Interviewer: What surface does the binder cover? The target is a Roadblock/LC7 domain from Dermatophilus congolensis: MTSLMHTGNVPAAETSEWDMETDTETVSKLEEIGTATLPILESLAERLPTLEGAMLCTADGYNLCALGLESYQVGRLAAMTSTMFSVSNGAIDAITSDDKEASPLEQVTLKSGDSQYMIYPIQHDQLGYLLMSMWAQEITLGEFLMEAKISARELTRLVQIEDL

The starting design is an 88-residue minibinder: GRWKVFKKIIENNADEESEEAKELALEMLDEVLSALRDGSLSKEEALEKIYDILERLKDSFPFDLRLIIGLKMKEVAEAIAKIRAARQ

Here is the predicted structure of the unmutated complex.
Amino acid sequence: MTSLMHTGNVPAAETSEWDMETDTETVSKLEEIGTATLPILESLAERLPTLEGAMLCTADGYNLCALGLESYQVGRLAAMTSTMFSVSNGAIDAITSDDKEASPLEQVTLKSGDSQYMIYPIQHDQLGYLLMSMWAQEITLGEFLMEAKISARELTRLVQIEDL
Amino acid sequence: GRWKVFKKIIENNADEESEEAKELALEMLDEVLSALRDGSLSKEEALEKIYDILERLKDSFPFDLRLIIGLKMKEVAEAIAKIRAARQ
């Protein structure tokens, strides 16, 4: 297949950052991922009694699955999670010396009193980052991060091993 | 990138007040993408039109969707800049 052109079909190479064509299978794949990953968020909720909610979404703000939200809130939180992740990457870039590359953003954590909100990225080979967000009360940062890492490892195994 | 996903985000998150802007944005985006596919527009021209569509309609959407549209506009602007740099 020829390179990406309006006149030809482009091989899969170099389609990730810029692709004017819609991928009709991508939305269906995202819905499949949401269905398969929901039990992992449910397991997190079972382990953390103070968890108030969690969500998995794409880096561009598409909700995959969620707990603890009404339907009308889901799109809003997915958009906010995506935006905070993007702005946070921008902040890391801004403080990184011009002659260095920034390390990948590993998490975003917000704390307000007893409330904590965390974004933890999970890399997908074809879709880029998936963003797990979670929020809870009355939990230490260390405990919250440990639970995020456990859930992220389970999510990573699912998307890499099962090729979702 | 993923224009079908972006259209779904607009479809899922536009409110009643922004329904006309949603329909117009989706129609205009579909027209531009169709013109790119059939060769009527170059990639650079299609991106410029998409940026213009989003810039003109952004303020007709709810706050959360305006943030996502802004991120897409930045992505589009960066893609245009890469195309222009490659010609030099």

Designer: It covers helical faces and neighboring loops. Its first helix lies against target Trp18, Val27 and Tyr62, and its fourth against target Ala79 and Thr83. All structures and binding outcomes here are computational estimates, and none has been measured.

Interviewer: True or false: compared with the starting design, editing the binder with Lys4Arg and Asn13Ile changes predicted binding very little.

Designer: False; it deteriorates. In the first helix, Lys4 rests against target Asp23 and Val27, and Asn13 against target Gly75. With a bulkier cation and a nonpolar replacement for the amide, the binder has no reliable placement. Either edit could be responsible, and both are dropped.

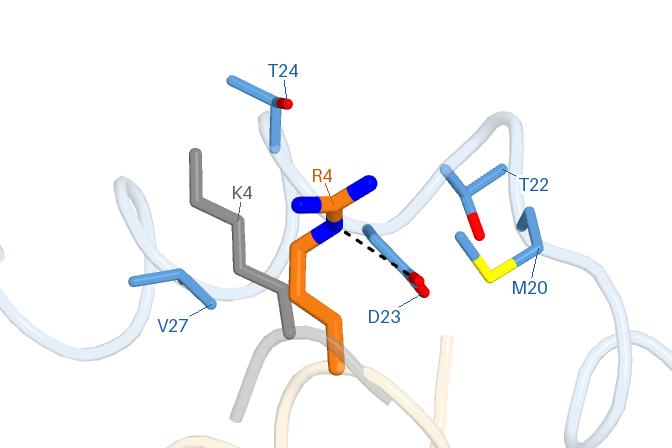
Lys4Arg near target Asp23, Thr24 and Val27, with the old side chain gray, the new one orange and target residues blue. These views use one predicted model apiece and draw its polar contacts as dashes; only those that persist from model to model count as bonds in the text.

Interviewer: Is Glu16Tyr worth synthesizing if I want tighter binding?

Designer: Likely yes; predicted binding improves, making it the running best. The binder shifts, but neither glutamate nor tyrosine at this first-helix position touches the target steadily, so direct contacts don't explain the gain.

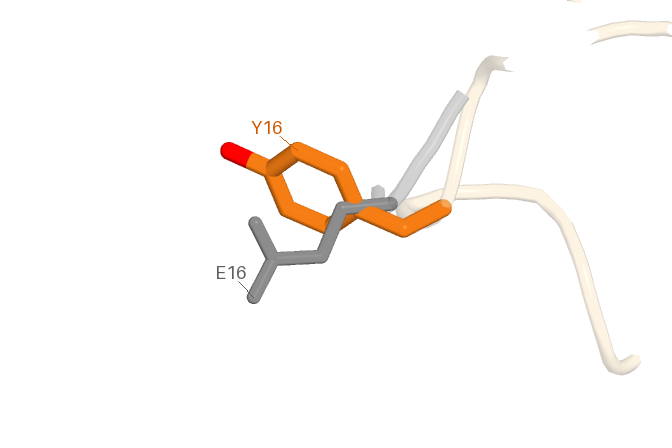
Glu16Tyr, with no target residue close enough to draw.

Interviewer: Is Asp38Leu a stronger binder than the running best, or a weaker one?

Designer: Neither; it is predicted to bind about equally. This loop position makes no lasting target contact, whether charged or nonpolar. Asp38 stays.

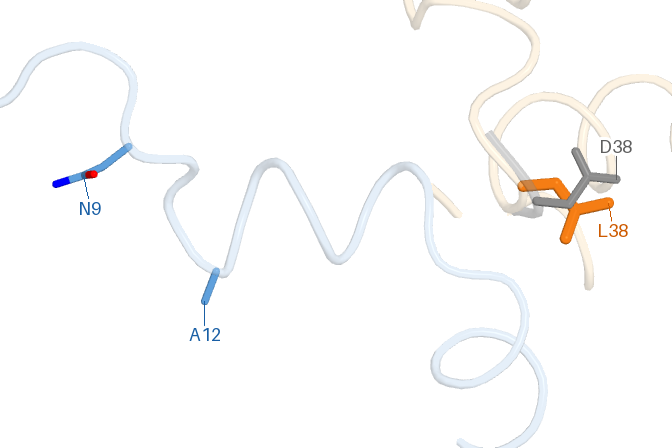
Asp38Leu near target Asn9 and Ala12.

Interviewer: Which direction does binding move with Gly1Glu and Arg37His?

Designer: Sharply downward in the prediction, so neither is kept. Binder Gly1 grazes target Trp18 and Asp23, and Arg37, in the second helix, grazes target Met20. Afterward, the docking is uncertain. A glutamate near Asp23 might be repelled, but the edits can't be separated.

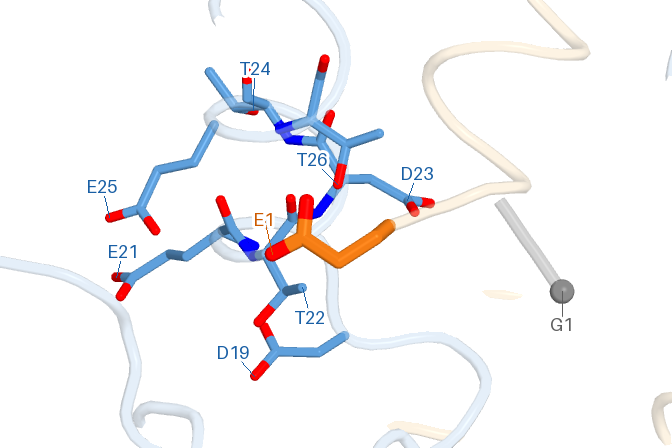
Gly1Glu, with the variant laid onto the earlier pose, near target Asp19, Glu21 and Asp23.

Interviewer: Is Leu33Ile harmful or helpful to the complex?

Designer: Very harmful, as modelled, so Leu33 stays. This second-helix leucine only brushes target Met20, yet isoleucine leaves no dependable pose. So light a contact explains little; branching near the backbone may disturb the helix or its packing.

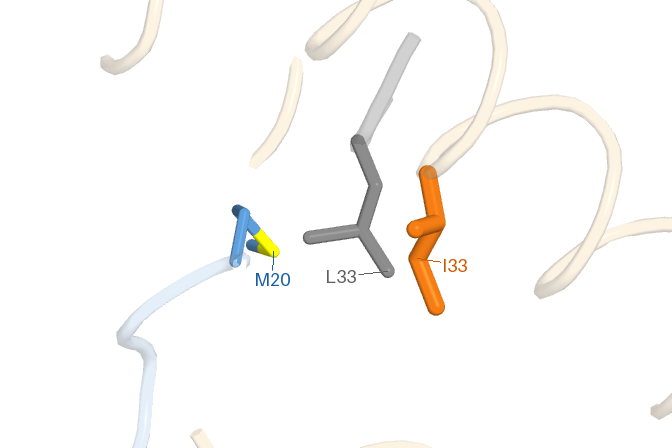
Leu33Ile near target Met20.

Interviewer: Is Ile68Leu tolerated without loss of affinity?

Designer: No, predicted affinity falls, and Ile68 stays. Both side chains sit against target Ala79 from the fourth helix. The pose moves, and binder Asp64 gains a salt bridge to target Arg76 and contact with Met80. Those gains don't explain the decline; isoleucine's shape may simply fit better.

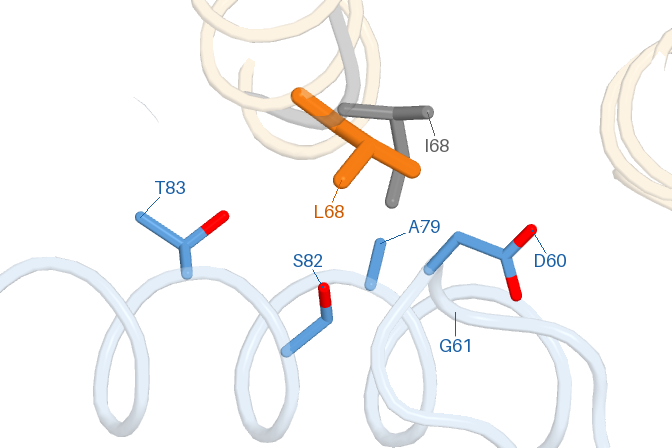
Ile68Leu near target Gly61, Ala79 and Thr83.

Interviewer: True or false: compared with the running best, Leu71Ile changes binding very little.

Designer: False; predicted binding deteriorates greatly. Leu71, a helical turn further along, nestles against target Ser82 and Thr83, while the isoleucine design finds no convincing position. The two are equally large, which suggests that the branch point matters. Leu71 stays.

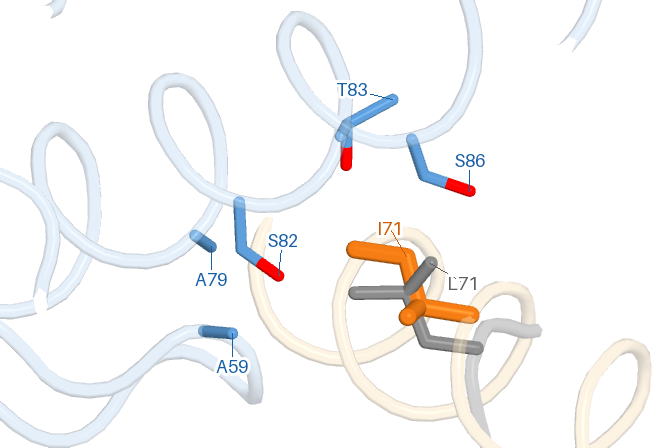
Leu71Ile near target Ser82, Thr83 and Ser86.

Interviewer: Would Gly39Phe be worth making for tighter binding?

Designer: Likely yes; it is predicted to bind better and becomes the running best. Neither residue holds a target contact from this loop, though the pose changes. Replacing a flexible glycine may alter the loop's shape, but the contacts offer no explanation.

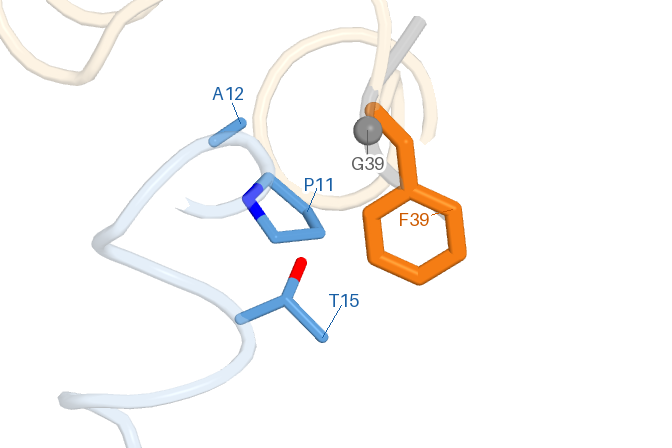
Gly39Phe near target Pro11, Ala12 and Thr15.

Interviewer: Which describes Arg2His with Lys43Ser: stronger than the running best, or weaker?

Designer: Much weaker, by prediction, so both are discarded. Binder Arg2, just before the first helix, forms a salt bridge with target Asp60 and a hydrogen bond to the Leu127 backbone. Lys43, in the third helix, pairs with target Glu17. Instead, His2 hydrogen-bonds to Glu17, and Ser43 to the target's Val10 backbone. Losing long, positive side chains beside these acids plausibly hurts, though each edit's share is unknown.

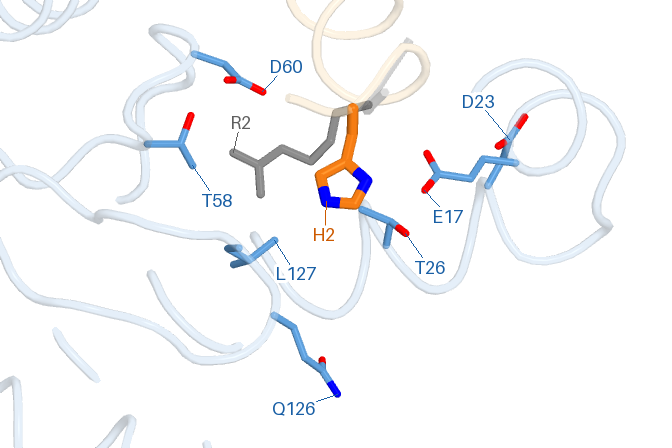
Arg2His near target Glu17, Asp60 and Leu127.

Interviewer: Which way does binding move with Arg37Lys?

Designer: Nowhere much; the prediction stays flat. Lysine keeps the charge but loses arginine's faint contact with target Met20, which binder Lys4 now touches. Arg37 stays.

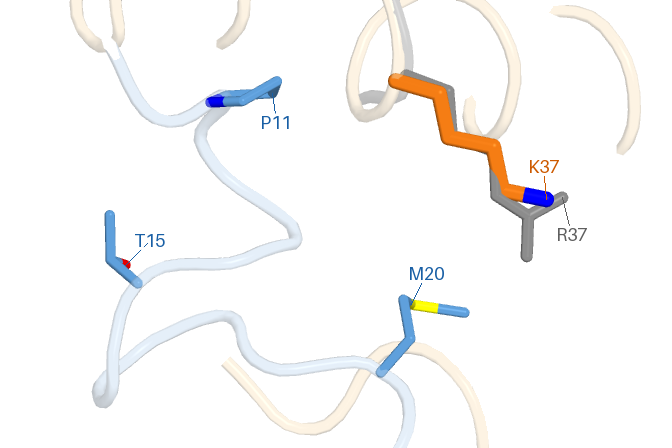
Arg37Lys near target Pro11, Thr15 and Met20.

Interviewer: Do Phe39Tyr and Ala46Leu together help or harm the complex?

Designer: They harm it severely in the model, and neither is kept. Neither Phe39 nor third-helix Ala46 has a steady target contact, yet the edited binder can't be placed with confidence. Leucine might crowd the fold, or tyrosine's hydroxyl might suit the loop poorly; the contacts don't say.

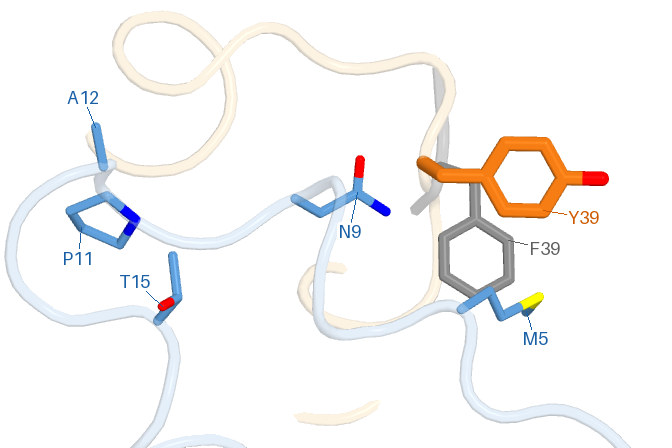
Phe39Tyr near target Asn9, Pro11 and Ala12.

Interviewer: Are Lys4Leu and Phe39Pro tolerated without loss of affinity?

Designer: Yes, and predicted affinity even improves, giving a new running best. Leu4 gives up lysine's contacts with target Thr24, including a hydrogen bond. It keeps target Val27 and Asp23, with its backbone hydrogen bond to the latter, and adds Trp18. Pro39 makes no steady contact. As the pose shifts, binder Lys7 and Leu29 also meet Trp18, and Arg37 forms a salt bridge with target Glu17. Enclosing that large aromatic ring may drive the gain, but neither edit is tested alone.

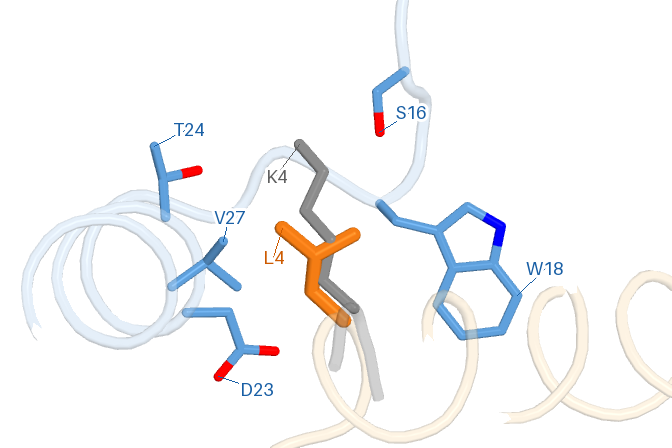
Lys4Leu near target Trp18, Asp23 and Val27.

Interviewer: True or false: compared with the running best, Tyr16Thr changes binding very little.

Designer: False; predicted binding drops steeply, so Tyr16 stays. By now it lies against target Ser71 and Tyr72, whereas the smaller threonine reaches only Tyr72. The binder moves, Lys7 and Leu29 leave target Trp18, and Arg37 trades its Glu17 salt bridge for contact with Trp18. Tyrosine's broad ring may help hold the whole arrangement.

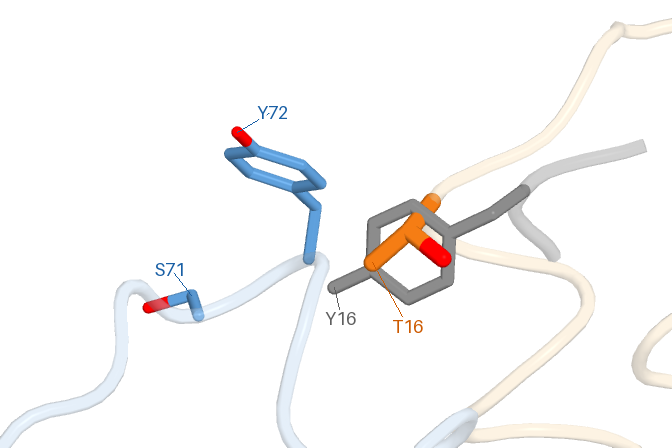
Tyr16Thr near target Ser71 and Tyr72.

Interviewer: Is Lys7Glu with Ile9Thr worth synthesizing?

Designer: No, it is expected to bind far worse. Both are in the first helix. Glu7 loses lysine's contact with target Trp18. Ile9 fits against target Asp60, Gly61 and Tyr62, but the smaller, polar threonine merely skims Gly61 and Tyr62. The pose slips: binder Ile68 and Leu71 reach Gly61 and Asp60, while Asn13 and Tyr16 lose their partners. Neither edit is kept, and neither can be blamed alone.

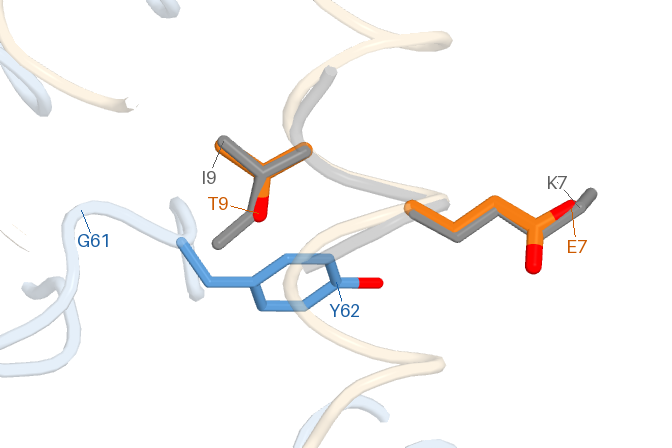
Ile9Thr and Lys7Glu, with the old binder laid onto the new pose, near target Gly61 and Tyr62.

Interviewer: Is Lys7Glu with Lys74Ser stronger or weaker than the running best?

Designer: Far weaker, as computed, so both lysines stay. Glu7 again misses target Trp18, and Ser74 loses Lys74's glancing contact with target Ser86. In the shifted pose, binder Leu4 gains Met20, but Ile9 leaves Asp60, Asn13 leaves Gly75 and Tyr16 leaves Ser71. Lys7Glu is the shared suspect, since this stretch of target is acidic, though it is never isolated.

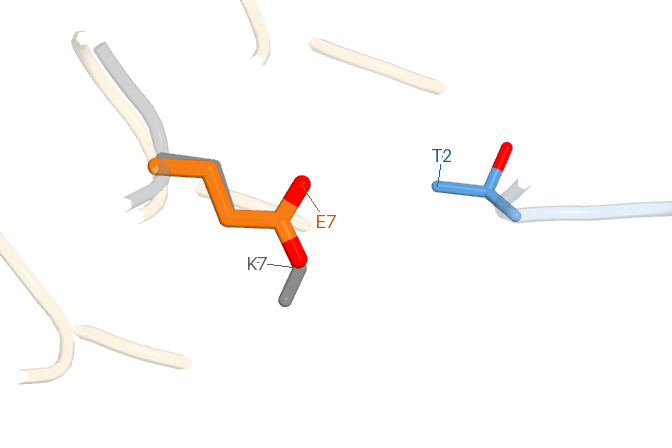
Lys7Glu, with the old binder laid onto the new pose, near target Thr2.

Interviewer: Which direction does binding move with Asp64Glu?

Designer: Far downward in the prediction, so Asp64 stays. From the fourth helix, it forms a salt bridge with target Arg76. Glutamate still touches Arg76 but loses the bridge, perhaps because its extra carbon misplaces the charge. The binder shifts, and although Lys43 pairs with target Glu17, Lys7 loses Trp18, Ile9 loses Asp60 and Tyr16 loses Ser71.

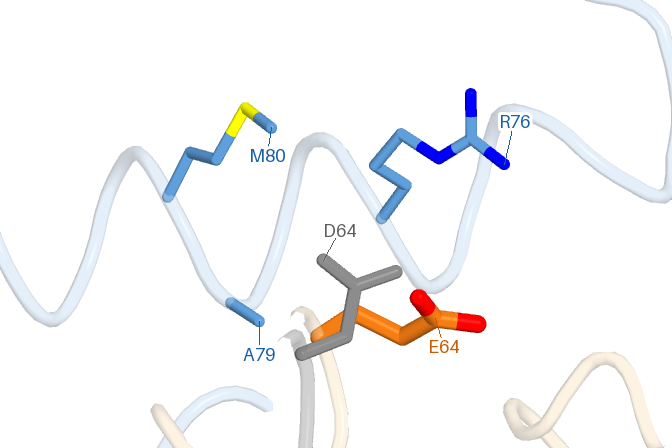
Asp64Glu near target Arg76, Ala79 and Met80.

Interviewer: Which design is best overall?

Designer: The one carrying Lys4Leu, Glu16Tyr and Gly39Pro. It is predicted to bind far better than the start, with a confidently modelled interface: GRWLVFKKIIENNADYESEEAKELALEMLDEVLSALRDPSLSKEEALEKIYDILERLKDSFPFDLRLIIGLKMKEVAEAIAKIRAARQ

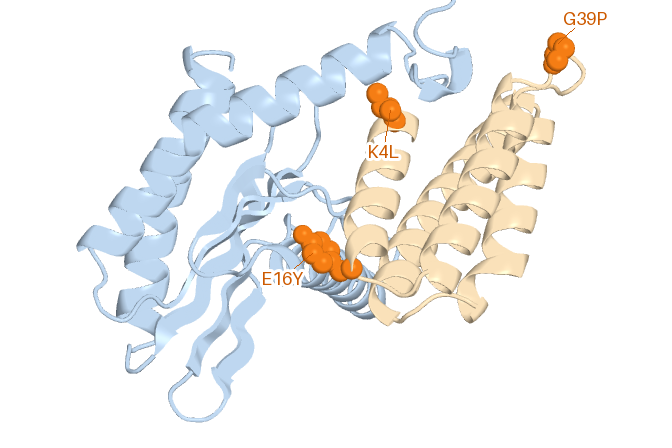
The final complex, with the target pale blue, the binder pale orange and side chains that differ from the start as orange spheres.

Interviewer: What does this target want from a binder?

Designer: The predictions favor surrounding target Trp18 with binder Trp3, Leu4, Leu29, Val32, Leu33 and Lys7, so mostly with nonpolar side chains. They favor hydrophobic Val5 and Ile9 against target Tyr62, and a large ring at binder position 16 against target Ser71 and Tyr72. In the fourth helix, Leu67, Ile68 and Leu71 cover the target from Ala79 to Thr83.

The favored charge pairs are binder Arg2 with target Asp60, binder Arg37 with target Glu17, and the short binder Asp64 with target Arg76. The binder's loop fares better with phenylalanine or proline at 39 than with glycine, for unclear reasons.

The predictions argue against exchanging leucine and isoleucine at binder positions 33, 68 and 71, shrinking Tyr16 or lengthening Asp64. Less certainly, since the evidence comes from paired edits, they discourage removing positive charge at 2 or adding acids at 1 and 7.